The target is a bacterial DUF4143 domain-containing protein. Its binding site runs across beta strands, neighboring loops and part of a helix, mixing aromatic and charged side chains.

Target sequence: MAGPGLEGLVAQHLRAWIAYGNNACRLHYWRTKSGQEVDFVVYGPDTFVALEVKNGTVLCNRDVAALRAFREEYPEAQVCLLYRGAEPLRISDVLCLPCEPFLRRLHPARPLWAACEP

Starting minibinder, 75 residues long: MSLFKELLKNKKELKKILSPENFRLLNLKFFHIVSKSSNDIVEDDGEFEFEDTEEFFAEADKAVEEVLEEIKKNQ

All structures and binding outcomes here are computed, and none has been measured. Each mutant is made from the parent, the best binder so far, and compared with it. Residues belong to the binder unless marked as the target's.

Up, down or flat: where does predicted binding go with Phe31Ile, Ser35Arg and Glu49Tyr together?

Prediction: Far down. In the parent's second helix, Phe31 nestles among target Tyr43, Phe48, Phe70 and Tyr74, and Ser35 rests against target Tyr43. Glu49, in a loop, only grazes target Lys33. The mutant cannot be placed reliably on the target. Losing an aromatic ring or crowding a small residue's space could be responsible, but the three mutations cannot be separated here.

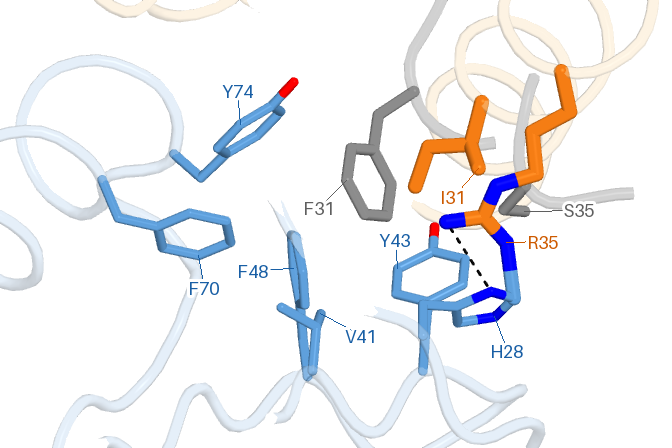
Phe31Ile and Ser35Arg near target Tyr43, Phe48 and Tyr74, with old side chains gray, new ones orange and target residues blue. Throughout, dashed lines are the polar contacts of just the one model drawn; the description keeps to bonds found in a majority of the models.

Does His32Val bring about stronger predicted binding than the parent's?

Prediction: No, binding weakens. His32, on the second helix, lies against target Tyr43 and hydrogen-bonds to it. Valine still touches that ring, but its side chain cannot form the bond. Nearby, Phe31, Ser35 and Lys36 lose contacts with target Phe70, Tyr43 and Arg26, respectively, suggesting that histidine helps seat the helix.

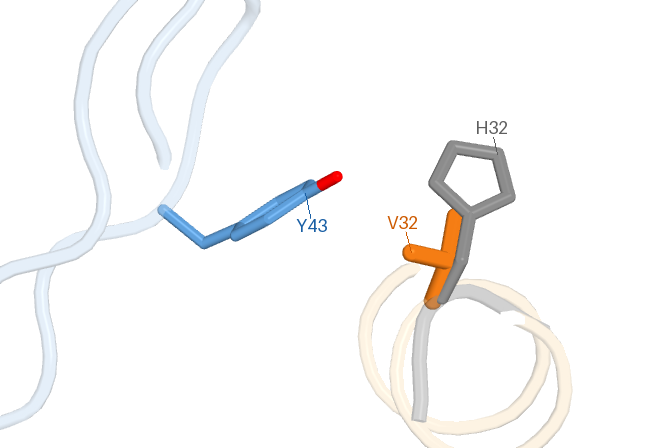
His32Val beside target Tyr43.

Would Ser35His be expected to mature affinity?

Prediction: No, it erodes affinity severely. Serine sits against target Tyr43 near the end of the second helix, and with histidine there, no dependable bound arrangement emerges. The space is probably too tight for a ring.

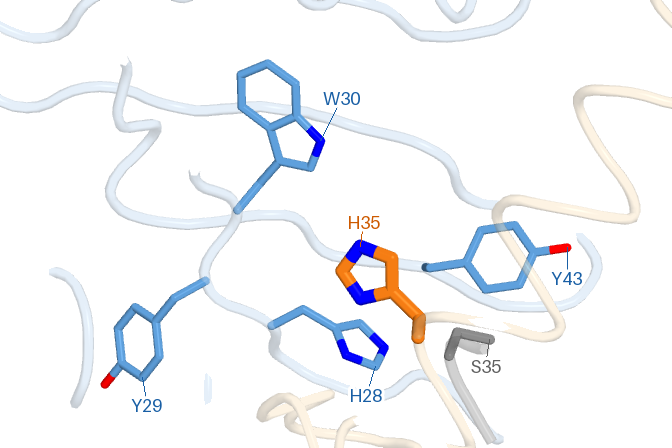
Ser35His overlaid on the parent's pose, near target His28, Trp30 and Tyr43.

Is Val42Pro predicted to leave the target more firmly bound?

Prediction: No, less firmly. Val42 leans on target Arg31 from the binder's strand, which pairs with a target strand through backbone hydrogen bonds. Proline makes no lasting contact, Glu43 loses its hydrogen bonds to target Trp30 and Tyr74, and Phe31 leaves target Phe70. Proline's constrained backbone may distort this stretch.

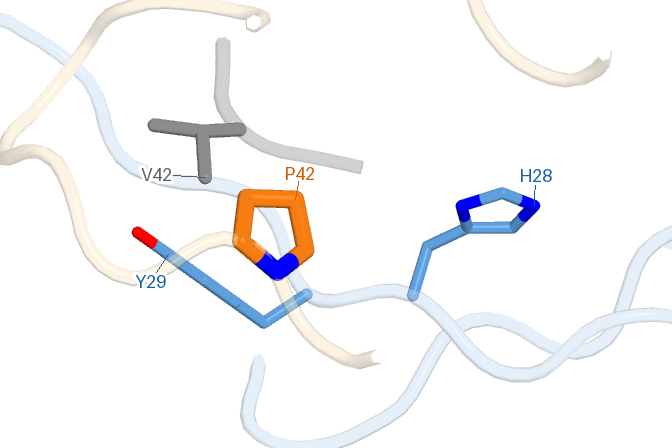
Val42Pro near target His28 and Tyr29, with the parent overlaid on the mutant's pose.

Does His32Tyr send predicted binding up or down, or leave it flat?

Prediction: Down. Tyrosine preserves the packing against target Tyr43 but loses the hydrogen bond. A ring alone seems insufficient, perhaps because tyrosine's hydroxyl lies farther out than histidine's nitrogens.

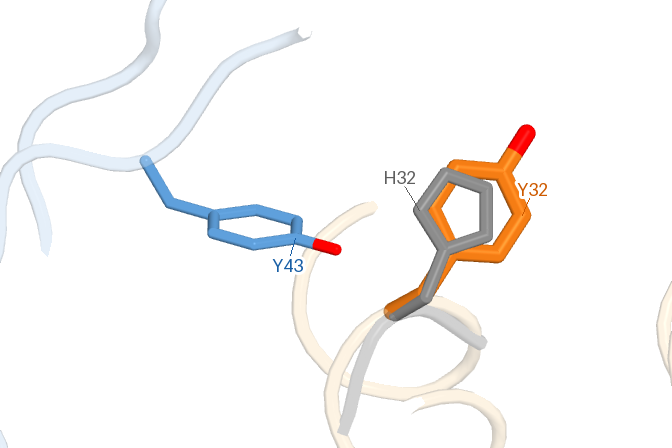
His32Tyr beside target Tyr43.

Does stronger predicted binding result from Ser35Lys?

Prediction: No, binding weakens greatly. Where serine fits against target Tyr43, lysine leaves the binder without a convincing placement. A flexible chain fares as poorly as histidine's ring, which points to size as the likely problem.

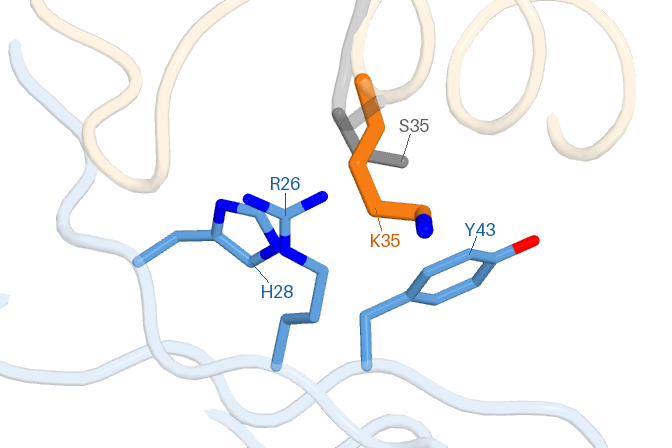
Ser35Lys near target Arg26, His28 and Tyr43.

Would Asn27Tyr count as affinity-maturing in the computed complex?

Prediction: No, affinity falls sharply. From the second helix, Asn27 hydrogen-bonds to both the backbone and the side chain of target Glu73. The mutant's position on the target is uncertain, but a bulky tyrosine probably cannot reproduce the compact amide's close polar fit.

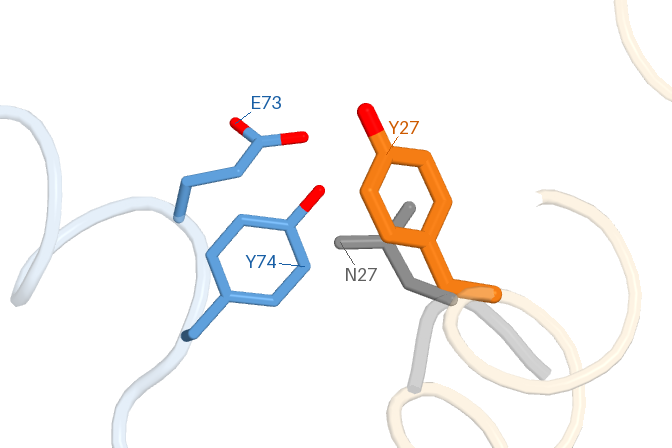
Asn27Tyr overlaid on the parent's pose, beside target Glu73 and Tyr74.

With His32Lys, Ser38Phe and Asp44Tyr, should we expect the target to be held more firmly?

Prediction: No, far less firmly. In the parent, His32 bonds to target Tyr43, the loop backbone at Ser38 bonds to target His28, and Asp44, in another loop, touches target Lys33. No trustworthy complex emerges for the mutant. Replacing His32 has already proved costly, but either new aromatic residue could add to the damage.

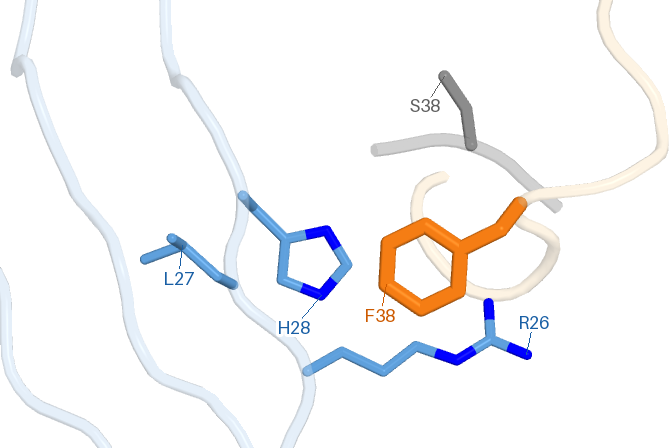
Ser38Phe overlaid on the parent's pose, near target Arg26, Leu27 and His28.

Up, down or flat: how does His32Met affect predicted binding?

Prediction: Down. Methionine touches target Tyr43 without hydrogen-bonding to it, and Ser35 loses its contact with the same residue. Valine, tyrosine and methionine all keep the packing and all fall short, so histidine's hydrogen bond probably matters.

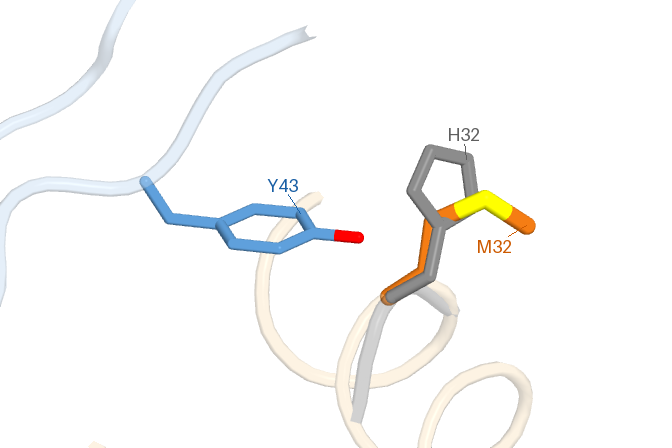
His32Met beside target Tyr43.

Do Ser38Gln, Asn39Asp and Asp40Val together strengthen predicted binding?

Prediction: Yes, stronger binding results, and this mutant becomes the parent. Loop positions 38 and 39 keep their backbone hydrogen bonds to target His28 and Tyr29, while Asp39 adds a salt bridge to target Arg26. On the strand, position 40 trades a salt bridge with target Arg31 for packing against target Tyr29. The new charge pair and valine's preference for strands may both help, though neither is tested alone.

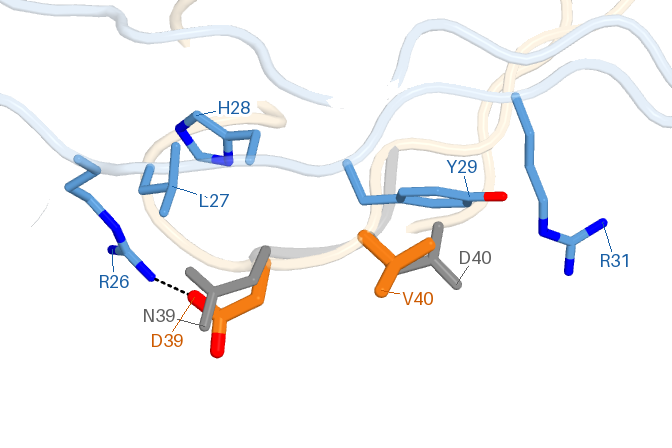
Asn39Asp and Asp40Val near target Arg26, Tyr29 and Arg31.

Is Val40Ile predicted to be an affinity-maturing mutation?

Prediction: No, affinity stays about flat, and Val40 is kept. Isoleucine retains the contact with target Tyr29 and also reaches target Arg31, without evident benefit. Both side chains are hydrophobic and beta-branched, which may be enough at this strand position.

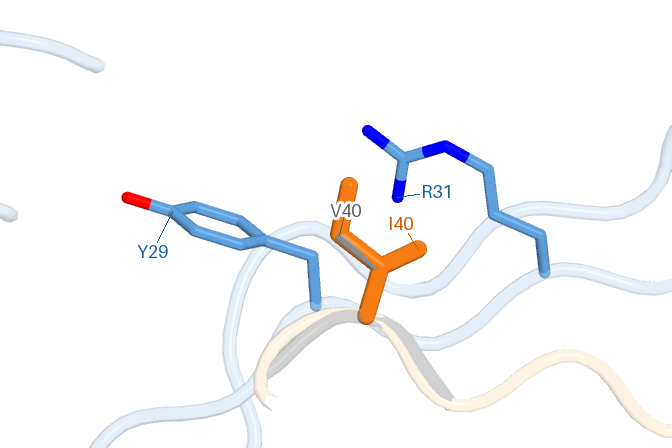
Val40Ile beside target Tyr29 and Arg31.

Do Phe31Tyr, Gln38Phe and Glu47Gln give a firmer predicted hold on the target?

Prediction: No, a looser one. Tyr31 meets the same aromatic cluster as phenylalanine, and loop position 47 has no regular partner before or after. Phe38, however, merely brushes target His28, giving up the backbone hydrogen bond, and Ser35 parts from target Tyr43. These losses may explain the decline, as might placing a hydroxyl among hydrophobic rings.

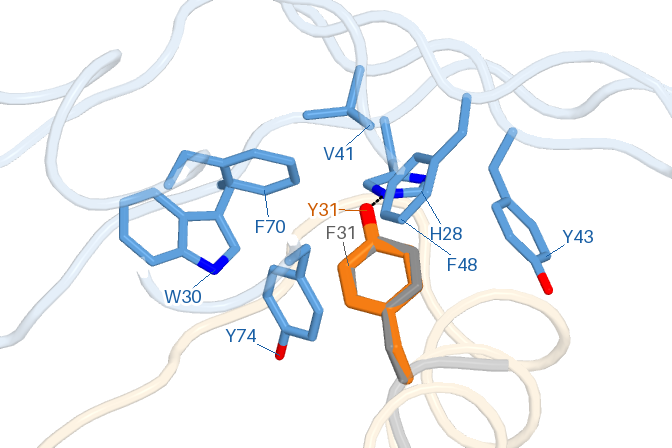
Phe31Tyr among target Tyr43, Phe48, Phe70 and Tyr74.

Is predicted binding up, down or flat after Val42His?

Prediction: Up, and His42 is carried forward. Valine rests against target Arg31 and Lys33, whereas histidine only skims that arginine. Neighboring Glu43 gains a contact with target Glu73. The benefit may come from a local adjustment, since histidine's own contacts do not explain it.

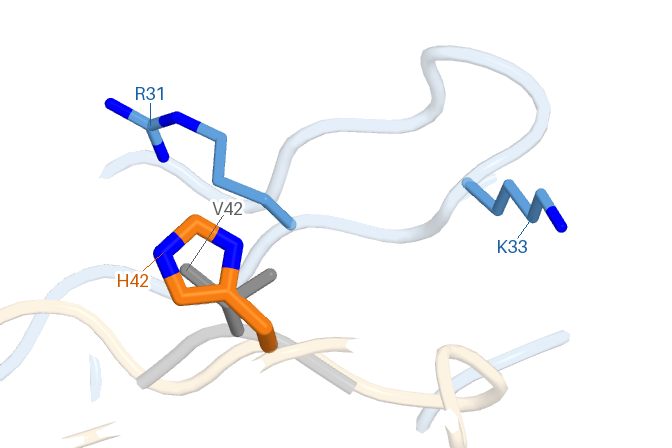
Val42His near target Arg31 and Lys33.

Does Lys11Tyr produce stronger modelled binding than the parent's?

Prediction: No, binding weakens. Lys11, on the first helix, forms a salt bridge with target Glu73, which tyrosine replaces with a hydrogen bond. Glu43 also loses its packing against target Trp30, Glu73 and Tyr74. Lysine's positive charge may help that binder glutamate sit near the target's.

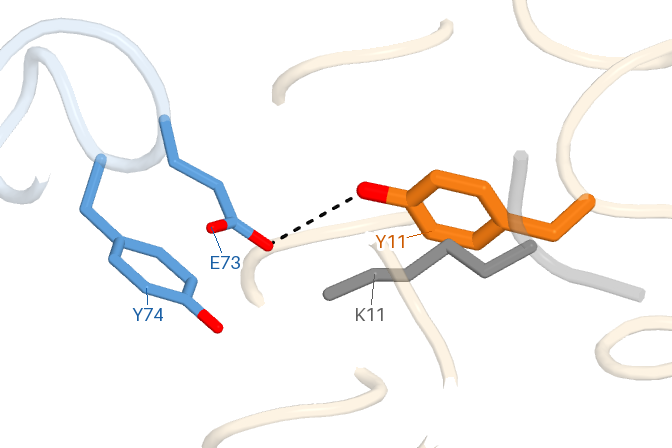
Lys11Tyr near target Glu73 and Tyr74.

Would Asp52Pro mature the computed affinity?

Prediction: No, it erodes affinity heavily. Neither residue at this loop position consistently touches the target, so the contacts offer no explanation. Proline might disturb the binder's own fold.

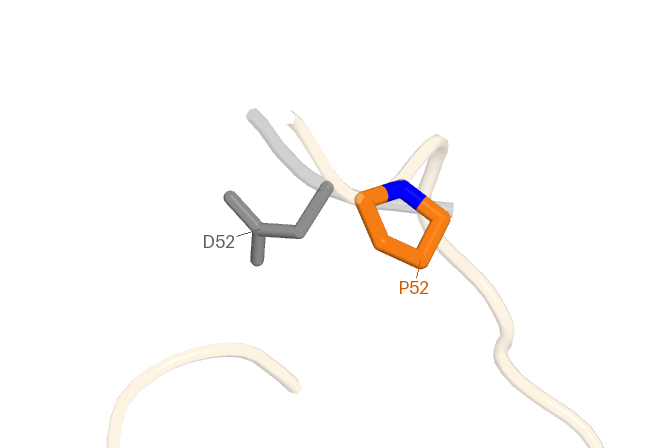
Asp52Pro, with no target residue close enough to draw.

Is the target expected to be bound more firmly with Asn22Asp?

Prediction: Yes, more firmly, and Asp22 joins the parent. This second-helix position has no persistent target contact in either form. Elsewhere, the Asp39 backbone gains a hydrogen bond to target His28, and Val40 gains packing against target Arg31. The effect appears indirect, perhaps through the helix's stability or position.

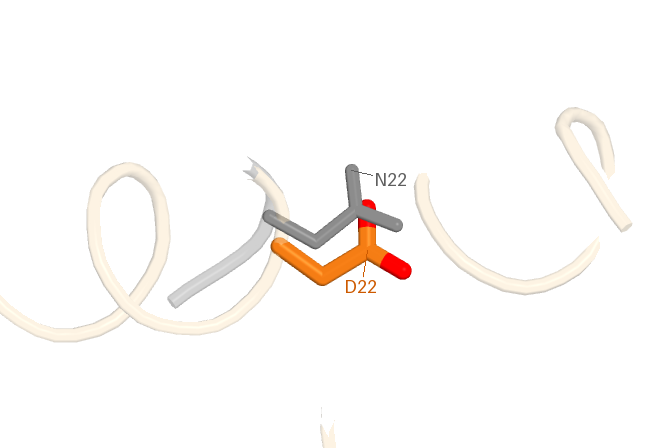
Asn22Asp, with no target residue close enough to draw.

Up, down or flat: what do Lys29Ala, Gln38Ser and Glu65Lys do to predicted binding?

Prediction: Far down. Positions 29 and 65, on the second and third helices, make no sustained target contact before or after, and Ser38 keeps the backbone bond to target His28. Yet Arg24 loses its salt bridge to target Glu76, Asp39 its bond to target His28, and Val40 its packing against target Tyr29. Altered charges might shift the helices, but no single mutation can be blamed.

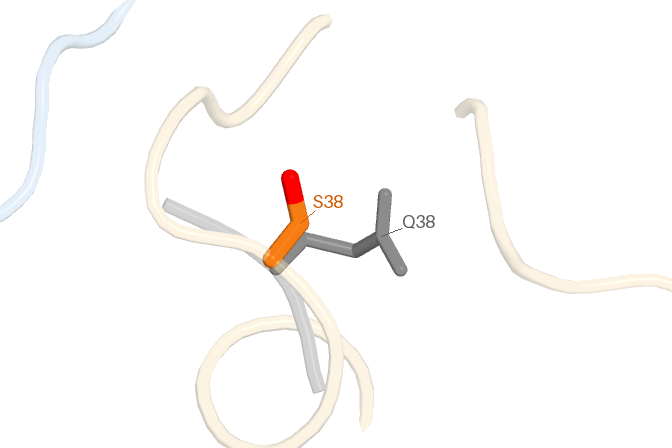
Gln38Ser, with no target residue close enough to draw.

The best design carries Asn22Asp, Ser38Gln, Asn39Asp, Asp40Val and Val42His, and its predicted binding is far better than the starting binder's.

Final sequence: MSLFKELLKNKKELKKILSPEDFRLLNLKFFHIVSKSQDVIHEDDGEFEFEDTEEFFAEADKAVEEVLEEIKKNQ

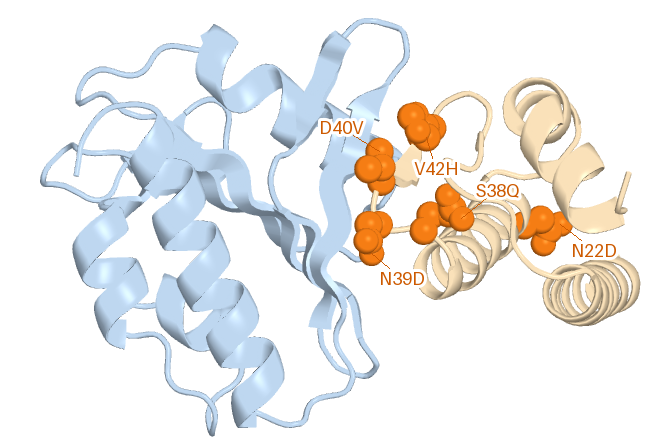
The final complex, with the target pale blue, the binder pale orange and side chains that differ from the start as orange spheres.

Against this target, the predictions favor a closely fitted helix beside a paired strand. On the helix, they favor hydrophobic Leu28 and Phe31 against the target's aromatic patch, histidine at 32 to hydrogen-bond with target Tyr43, a small residue at 35, and a compact amide at 27 for the backbone of target Glu73. Arg24 pairs with target Glu76, though its role, like that of Leu28, is inferred from contacts alone.

Along the strand and its loops, the backbone at positions 38, 39, 41 and 43 bonds to target His28, Tyr29 and Arg31. The favored combination has an acid at 39 facing target Arg26, valine or isoleucine at 40, and histidine at 42, with Glu43 reaching target Trp30 and Tyr74, and Asp44 and Asp45 meeting target Lys33. Lysine is preferred to tyrosine at 11, and aspartate to asparagine at 22, although neither is among the final interface contacts.

The predictions disfavor bulky residues at 27 and 35, losing the hydrogen bond at 32, and proline at 42 or 52. They also caution against assuming that positions outside the interface are free to change.